The starting design was an 86-residue helical minibinder directed against the phosphatase NudJ.

NudJ sequence: MFKPHVTVACVVQAEGHFLVVEEEINHRRLWNQPAGHLEADETLIQAAQRELFEETGIRATPQSFLQLHQWIAPDNTPFLRFCFTLDLPERLPTTPHDSDIACCHWLKPEVILQADCLRSPLVAASLVCYQRGQRYPLSLLEAFNWPFPDPA

Starting binder sequence: SPNETPNERYVFLANRLQTMMYVAKANLDLATLERAAALLEQILREIGDDAEHRASMRRLAAKLARDYPEAEREIARRSGSGGASQ

The two are predicted to dock like this:
Amino acid sequence: MFKPHVTVACVVQAEGHFLVVEEEINHRRLWNQPAGHLEADETLIQAAQRELFEETGIRATPQSFLQLHQWIAPDNTPFLRFCFTLDLPERLPTTPHDSDIACCHWLKPEVILQADCLRSPLVAASLVCYQRGQRYPLSLLEAFNWPFPDPA
Amino acid sequence: SPNETPNERYVFLANRLQTMMYVAKANLDLATLERAAALLEQILREIGDDAEHRASMRRLAAKLARDYPEAEREIARRSGSGGASQ
């Protein structure tokens, strides 16, 4: 059975800067949006909220859906990446709770797009989608007859 | 990285290649697409006869071969190509 990895991510903007998490992967420090796998018994939006908090300490609900990317990584791992957006009025301090996250950065978009340390091409692609003004309502992603309670 | 395995290096360079290709196409940056082609050739030299990695690089080479002339056409379209007869 074909089972792609389902992940969520969030392009978080404040004051013309974008939130990047720096994670050590395979002896390299790589940059990504706050992101992670969809887990059991949560919606895509809930997963995005959870990953944002776990990796940055920010408690917020994404405002819009940005893009679904279907992608095959260089190691042939298949992904479906659901990327959201969040615009904050100011750059918040960060406190990563995940031991794999070394730190977070608020960076100008050109710094991110010119970096050679992006975790994947989807980091750049998601930022470009954001810069083009792409936004879809969250209602595009319906949790149909959802039987699980909201998390605490 | 001095502790990096060959496969870890391949994954890093392949991700960088795809990032360069995407950003360069989005910005219509032909020079960076040319650098992406050079990086692709570097990757092919480093992976030797690894059939799976070579197949992946061939797919990216095909995409690059499409992206470059598409970017050239879009640059020309935006410039208005002057008033010369077409």
């Amino acid at each position: 059975m074909f089972k792609p990895h389902v992940t969520v991510a969030c392009v978080v903007q404040a004051e013309g800067h974008f939130l990047v998490v720096e994670e050590e992967i395979n002896h390299r420090r790589l940059w990504n949006q706050p992101a992670g796998h969809l887990e059991a018994d949560e919606t895509l939006i809930q997963a995005a909220q959870r990953e944002l908090f776990e990796e940055t300490g920010i408690r917020a609900t994404p405002q819009s859906f940005l893009q679904l990317h279907q992608w095959i990584a260089p190691d042939n791992t298949p992904f479906l990446r659901f990327c959201f957006t969040l615009d904050l009025p100011e750059r918040l301090p960060t406190t990563p709770h995940d031991s794999d996250i070394a730190c977070c950065h608020w960076l100008k978009p050109e710094v991110i797009l010119q970096a050679d340390c992006l975790r994947s091409p989807l980091v750049a692609a998601s930022l470009v989608c954001y810069q083009r003004g792409q936004r879809y309502p969250l209602s595009l992603l319906e949790a149909f007859n959802w039987p699980f309670p909201d998390p605490a | 990285s001095p502790n990096e395995t060959p496969n870890e290096r391949y994954v890093f360079l392949a991700n960088r290649l795809q990032t360069m290709m995407y950003v360069a196409k989005a910005n219509l940056d032909l020079a960076t697409l040319e650098r992406a082609a050079a990086l692709l050739e570097q990757i092919l030299r480093e992976i030797g006869d690894d059939a799976e990695h070579r197949a992946s690089m061939r797919r990216l080479a095909a995409k690059l071969a499409r992206d470059y002339p598409e970017a050239e056409r879009e640059i020309a379209r935006r410039s208005g190509s002057g008033g010369a007869s077409q």

The binder lay against the target mainly through its first helix. At one end, binder E4, in the N-terminal loop, formed a salt bridge with target R28, while binder F12 rested against target R28 and L30. In the middle, binder Y10, A14 and N15 gathered around target P74, and binder N15 and Q18 hydrogen-bonded to the target's R119 backbone and W71, respectively. At the far end, binder Y22 covered a helical patch formed by target A124, A125 and V128. All structures and effects on binding described here were computed, not measured, and may be mistaken. Each design was compared with the parent sequence, the best found up to that point.

The mutation E4->Q was predicted to impair binding severely. Glutamine kept the approximate shape of glutamate but not its charge, and the salt bridge with target R28 dwindled to a marginal contact. Binder Y22 also lost touch with target A124. The charge pair probably helped to anchor the loop.

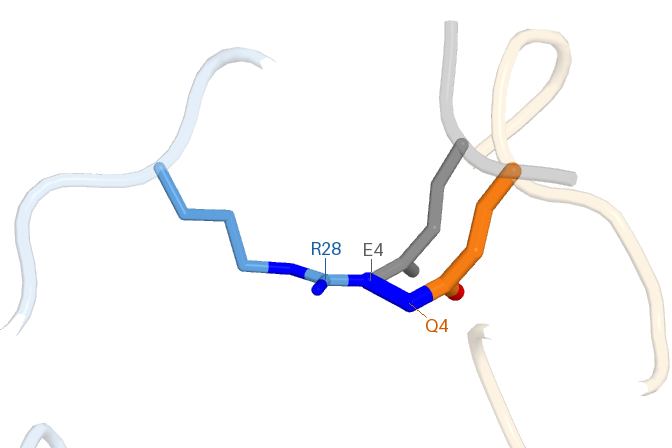
E4->Q beside target R28, with the old side chain in gray, the new in orange and the target in blue. Each close-up shows one of several predicted models, with close polar atoms joined by dashes; the discussion ignores those that don't recur across predictions.

With E4->L, predicted affinity also fell sharply. Leucine lay against target R28 but could not pair with its charge, and the binder lost contacts with target H27 and L30. Nonpolar contact was apparently no substitute for the salt bridge.

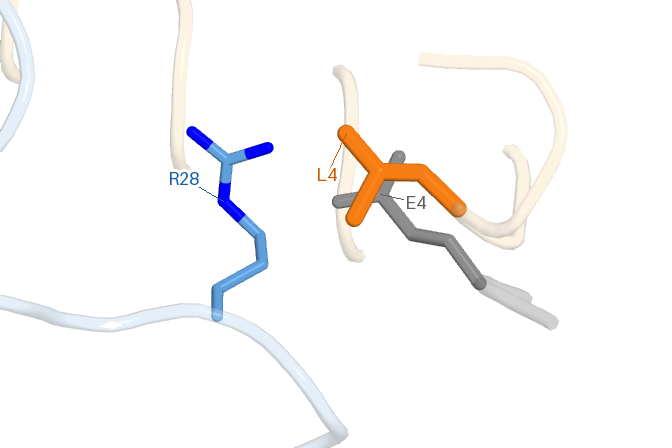
E4->L beside target R28.

A design combining E8->R, F12->M and Q18->E in the first helix underperformed in silico. Binder R8 still met target N26, and E18 kept the hydrogen bond to target W71, but M12 no longer reached target L30. The salt bridge from binder E4 also disappeared. Adding positive charge near target R28 and removing the aromatic ring could each have contributed.

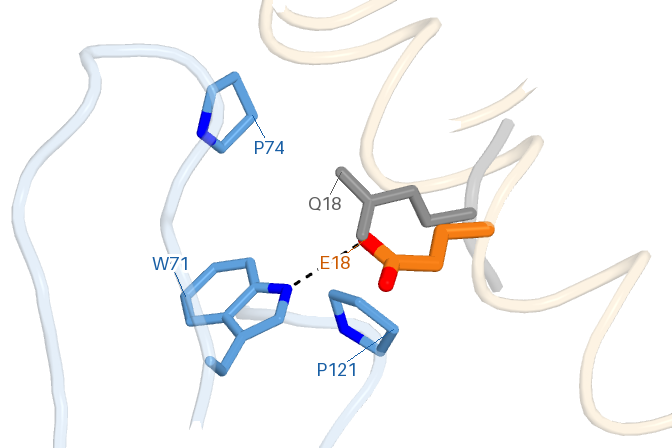
Q18->E with target W71, P74 and P121.

Together, F12->W, T19->L and Y22->M were predicted to weaken binding greatly. In the parent sequence these positions had touched target R28 and L30, P121, and the patch around V128, respectively. The altered binder could not be placed reliably on the target, so there were no new contacts to interpret.

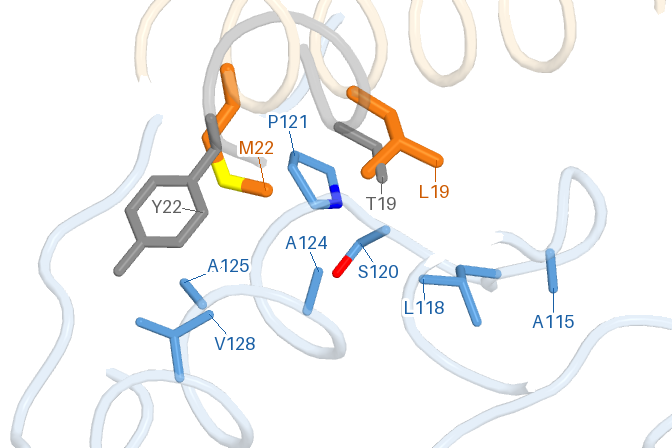
Y22->M and T19->L with nearby target residues, including P121, A124, A125 and V128.

Predicted affinity fell with Y10->F, A14->S and Q18->A. Binder F10 and S14 remained against target P74, and A18 against target P121, but the hydrogen bond to target W71 was gone. That loss was the visible change, although removing the tyrosine hydroxyl or placing polar serine against a proline might equally have mattered.

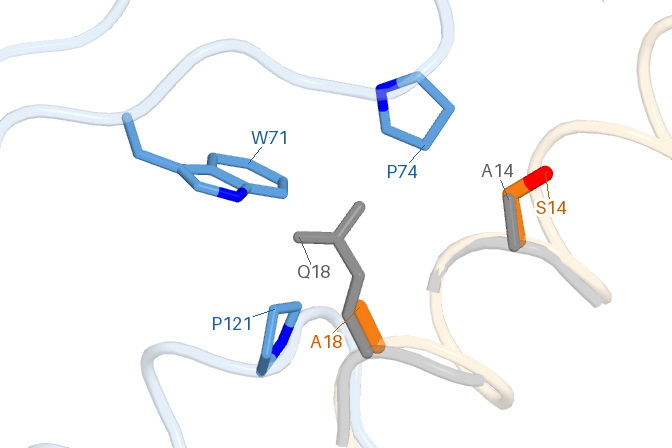
Q18->A and A14->S with target W71, P74 and P121.

The combination of E8->N, F12->Y and E52->K fared far worse in silico. Binder N8 only grazed target N26, and Y12 touched target R28 but not L30. In the third helix, lysine failed to reproduce the hydrogen bond from binder E52 to target N76. With losses in several places, no single mutation could be blamed.

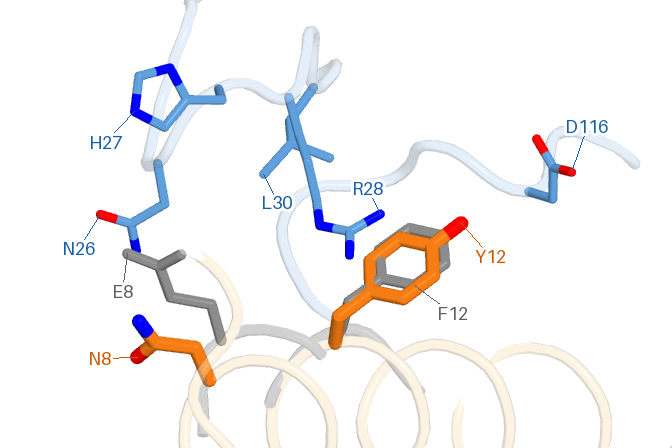
F12->Y and E8->N with target N26, H27, R28, L30 and D116.

On its own, F12->Y was predicted to improve binding. Tyrosine preserved the ring's contacts with target R28 and L30 and added a hydrogen bond to the backbone of target D116. The hydroxyl thus appeared to gain a polar partner at no cost to packing, suggesting that the preceding design had suffered from its other mutations. This design became the parent sequence.

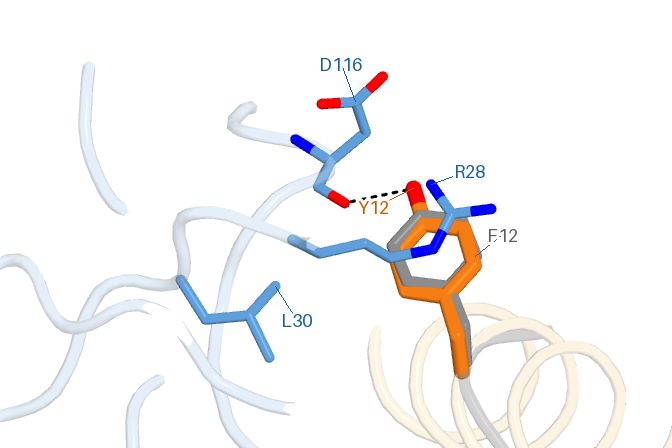
F12->Y with target R28, L30 and D116.

The mutation L60->Y left predicted affinity essentially unchanged. Neither residue at this third-helix position made a persistent contact with the target. A hydrogen bond appeared elsewhere, between binder E8 and target H27, without evident benefit, and the parent sequence was retained.

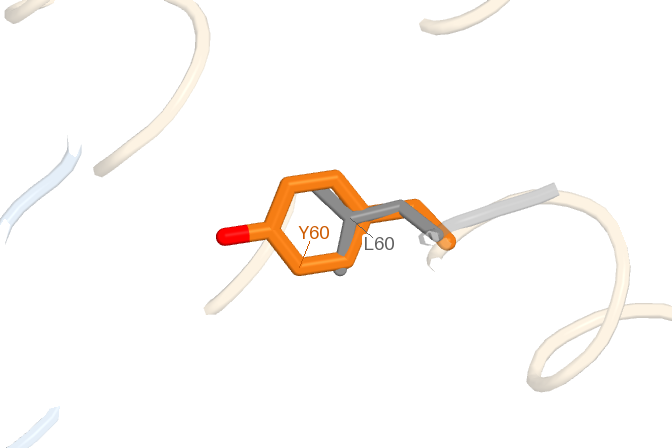
L60->Y, with no target residue close enough to be drawn.

Q18->V was predicted to impair binding. In the current parent sequence, Q18 touched target P121 but no longer bonded to target W71. Valine kept the P121 contact, and binder V11 gained one with target D75, so the contacts did not explain the decline. One possibility was that a β-branched side chain fitted this helical position poorly.

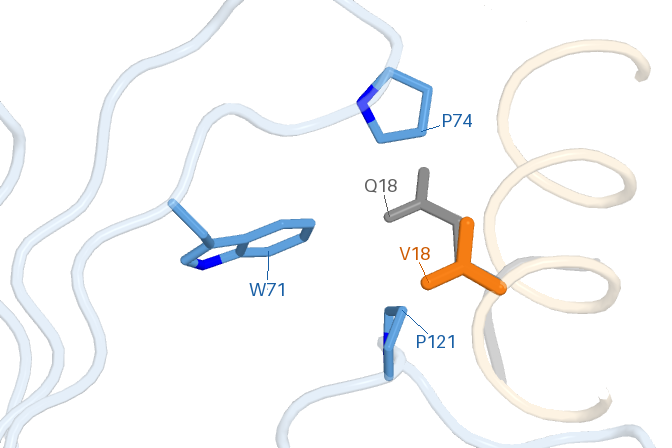
Q18->V with target W71, P74 and P121.

A design carrying R16->H, Q18->G and L60->Y outperformed the parent sequence in silico. Histidine lay against target D116, as arginine had, while glycine all but withdrew from target P121. Binder Y60 brushed target P74, and the hydrogen bond from binder E8 to target H27 appeared again. Since L60->Y alone had been neutral, the gain probably involved position 16 or 18, but neither of those mutations was tested alone and the contacts offered no clear cause. All three were carried forward into the new parent sequence.

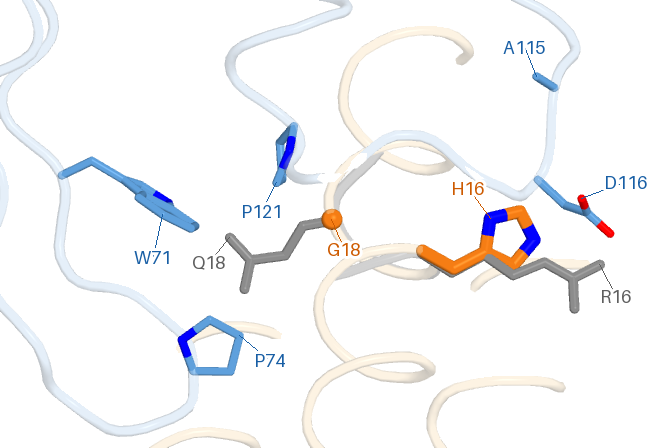
Q18->G and R16->H with target W71, P74, A115, D116 and P121.

Predicted affinity dropped steeply with E8->I, Y10->M and E52->A. In the parent sequence, binder E8 hydrogen-bonded to target H27, Y10 to the backbone of target P74, and E52 to target N76. The nonpolar replacements stayed against target N26 and P74 and faintly touched N76, but these bonds were all lost. Their joint removal was a plausible cause.

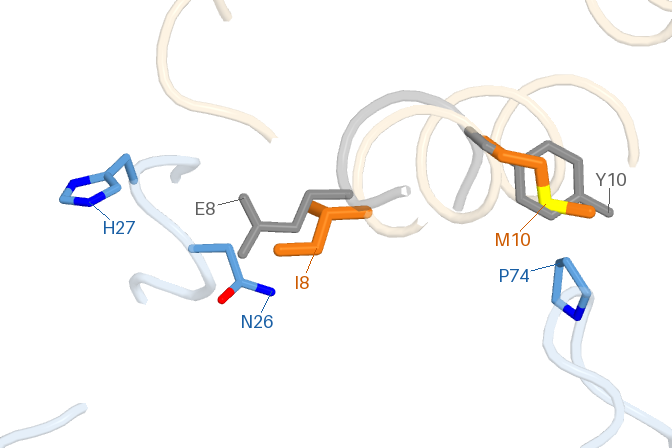
E8->I and Y10->M with target N26, H27 and P74.

Combining Y22->V, E52->A and S56->D was predicted to impair binding markedly. Valine reached target A124 and A125 but fell short of V128, and alanine again gave up the bond to target N76. Binder position 56 stayed at the fringe of target P74. At the other end of the interface, binder N3 and E8 lost their interactions with target H27.

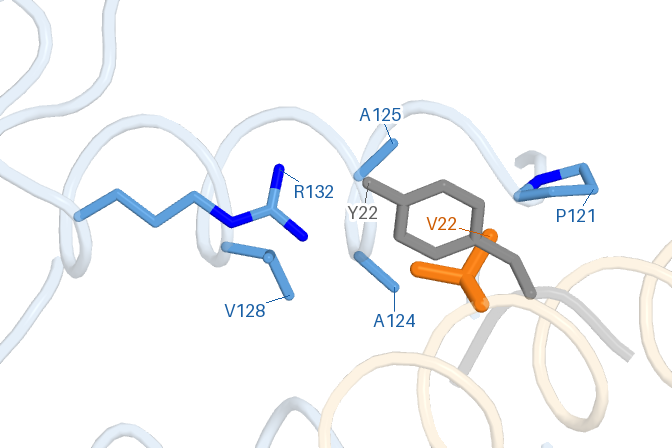
Y22->V with target P121, A124, A125, V128 and R132.

Y22->V alone also underperformed by a wide margin in silico. It reproduced both the loss of target V128 and the distant losses at target H27, showing that the third-helix mutations were not needed for a large decline. The long aromatic side chain probably spanned the hydrophobic patch and helped to hold the whole helix in position.

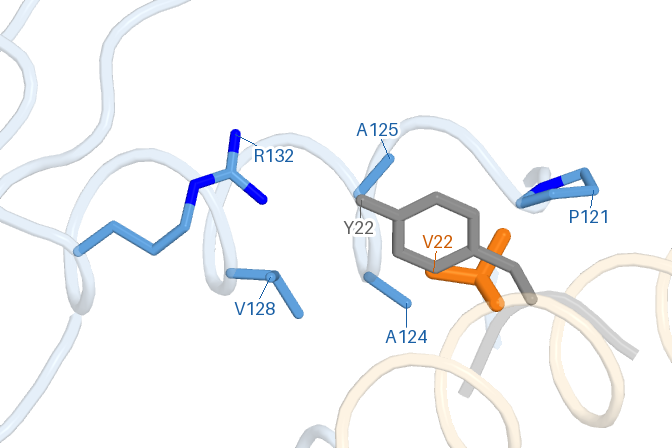
Y22->V as a single mutation, with target P121, A124, A125, V128 and R132.

N3->D made no appreciable difference to predicted binding and was not retained. Aspartate, similar in size to asparagine, lay against target H27 in the same way. This loop position seemed indifferent to the added charge, unlike neighbouring binder position 4, where removing one had been costly.

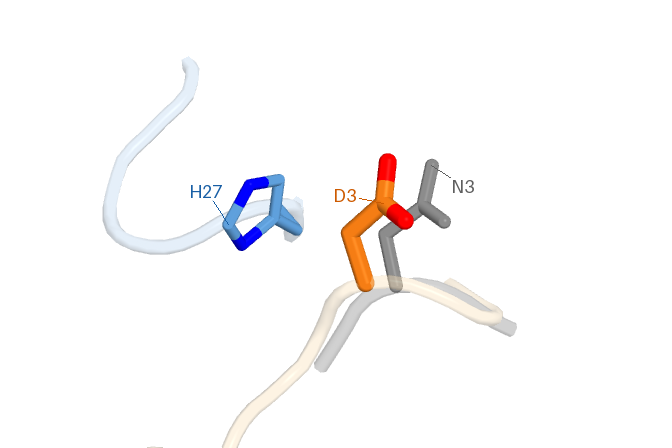
N3->D beside target H27.

With E8->Y, predicted affinity fell. The ring maintained contact with target N26, but the hydrogen bond to target H27 was lost, as was the contact between binder N3 and that histidine. Glutamate appeared to suit this polar target loop better than a bulky aromatic residue.

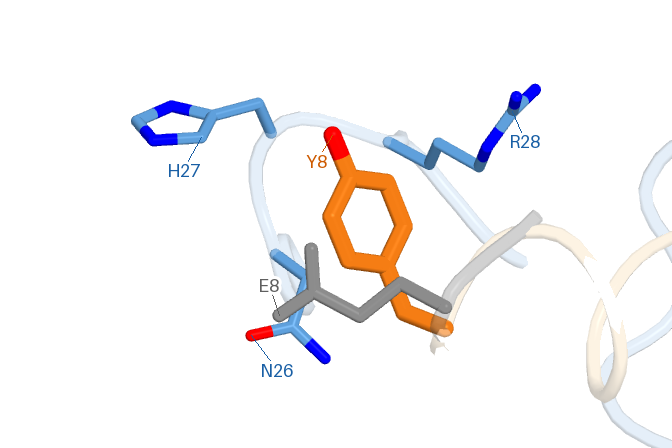
E8->Y with target N26, H27 and R28.

The mutations E4->F, N15->E and R59->K together caused a large fall in predicted affinity. They replaced the binder residues that formed the salt bridge with target R28 and the hydrogen bonds to the target's R119 backbone and N76. No dependable binding arrangement emerged. The earlier results at position 4 made E4->F a likely contributor, and the other effects remained unresolved.

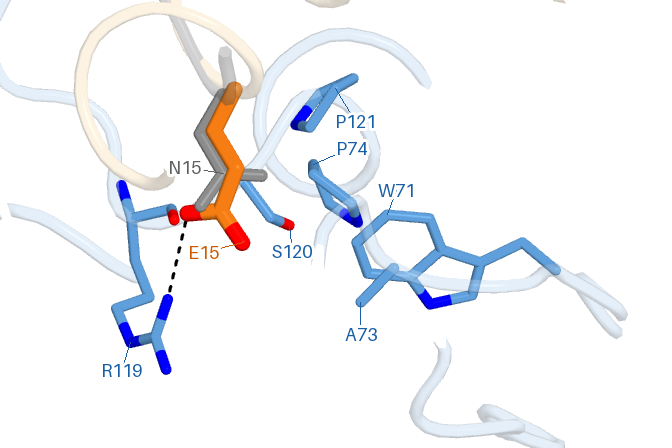
N15->E with target W71, A73, P74, R119, S120 and P121.

A design with S1->A, E4->R and A14->Q was predicted to bind far more weakly. Binder S1 had touched target H27, and A14 had sat against target P74, but the new complex was too uncertain for its contacts to be read. Arginine at position 4 would be expected to repel target R28, and glutamine might have crowded the proline, although neither effect was isolated.

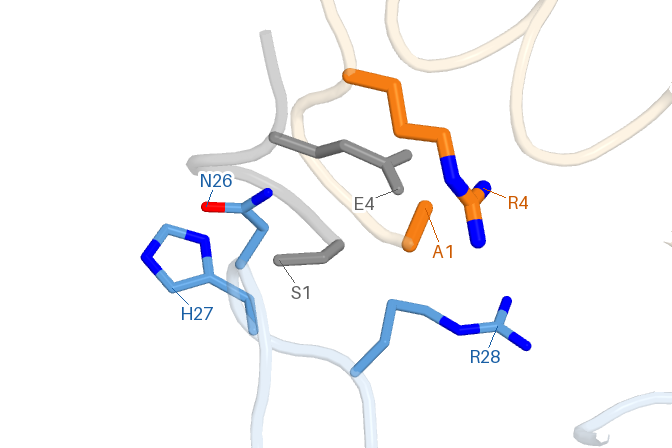
E4->R and S1->A with target N26, H27 and R28.

The best design overall carried F12->Y, R16->H, Q18->G and L60->Y. It outperformed the starting design in silico, and its interface was modelled with confidence.

Final binder sequence: SPNETPNERYVYLANHLGTMMYVAKANLDLATLERAAALLEQILREIGDDAEHRASMRRYAAKLARDYPEAEREIARRSGSGGASQ

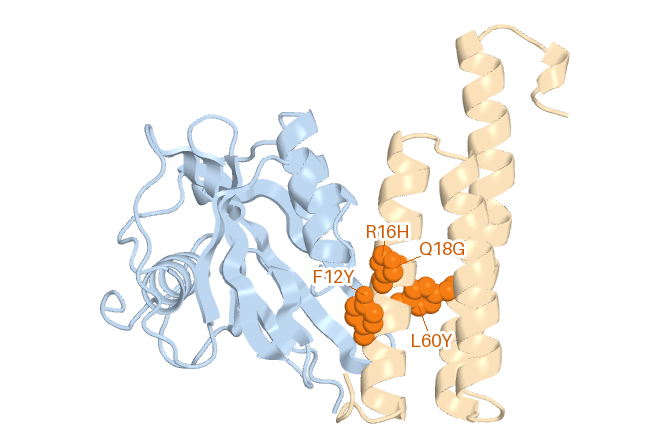
The final complex, with the target in pale blue, the binder in pale orange and the side chains that differ from the start as orange spheres.

Overall, the predictions favored a binder helix secured at both ends. The clearest requirements were a negative charge at binder position 4, paired with target R28, and a large side chain such as tyrosine at position 22, reaching across target A124 and A125 to V128. Between them, tyrosine was preferred at position 12, where it combined packing against target R28 and L30 with a hydrogen bond to the target's D116 backbone. Glutamate was favored at position 8, beside target N26 and H27.

Less certainly, the predictions supported keeping binder Y10, A14 and N15 around target P74, and E52 and R59 as hydrogen-bond partners for target N76, since these were altered only in combination. Histidine at position 16 and glycine at 18 were likewise favored only as part of a group, while positions 3 and 60 tolerated the substitutions tried. The changes to avoid were removal of the negative charge at position 4, valine at 18 or 22, tyrosine at 8, and the joint replacement of hydrogen-bonding side chains with nonpolar ones.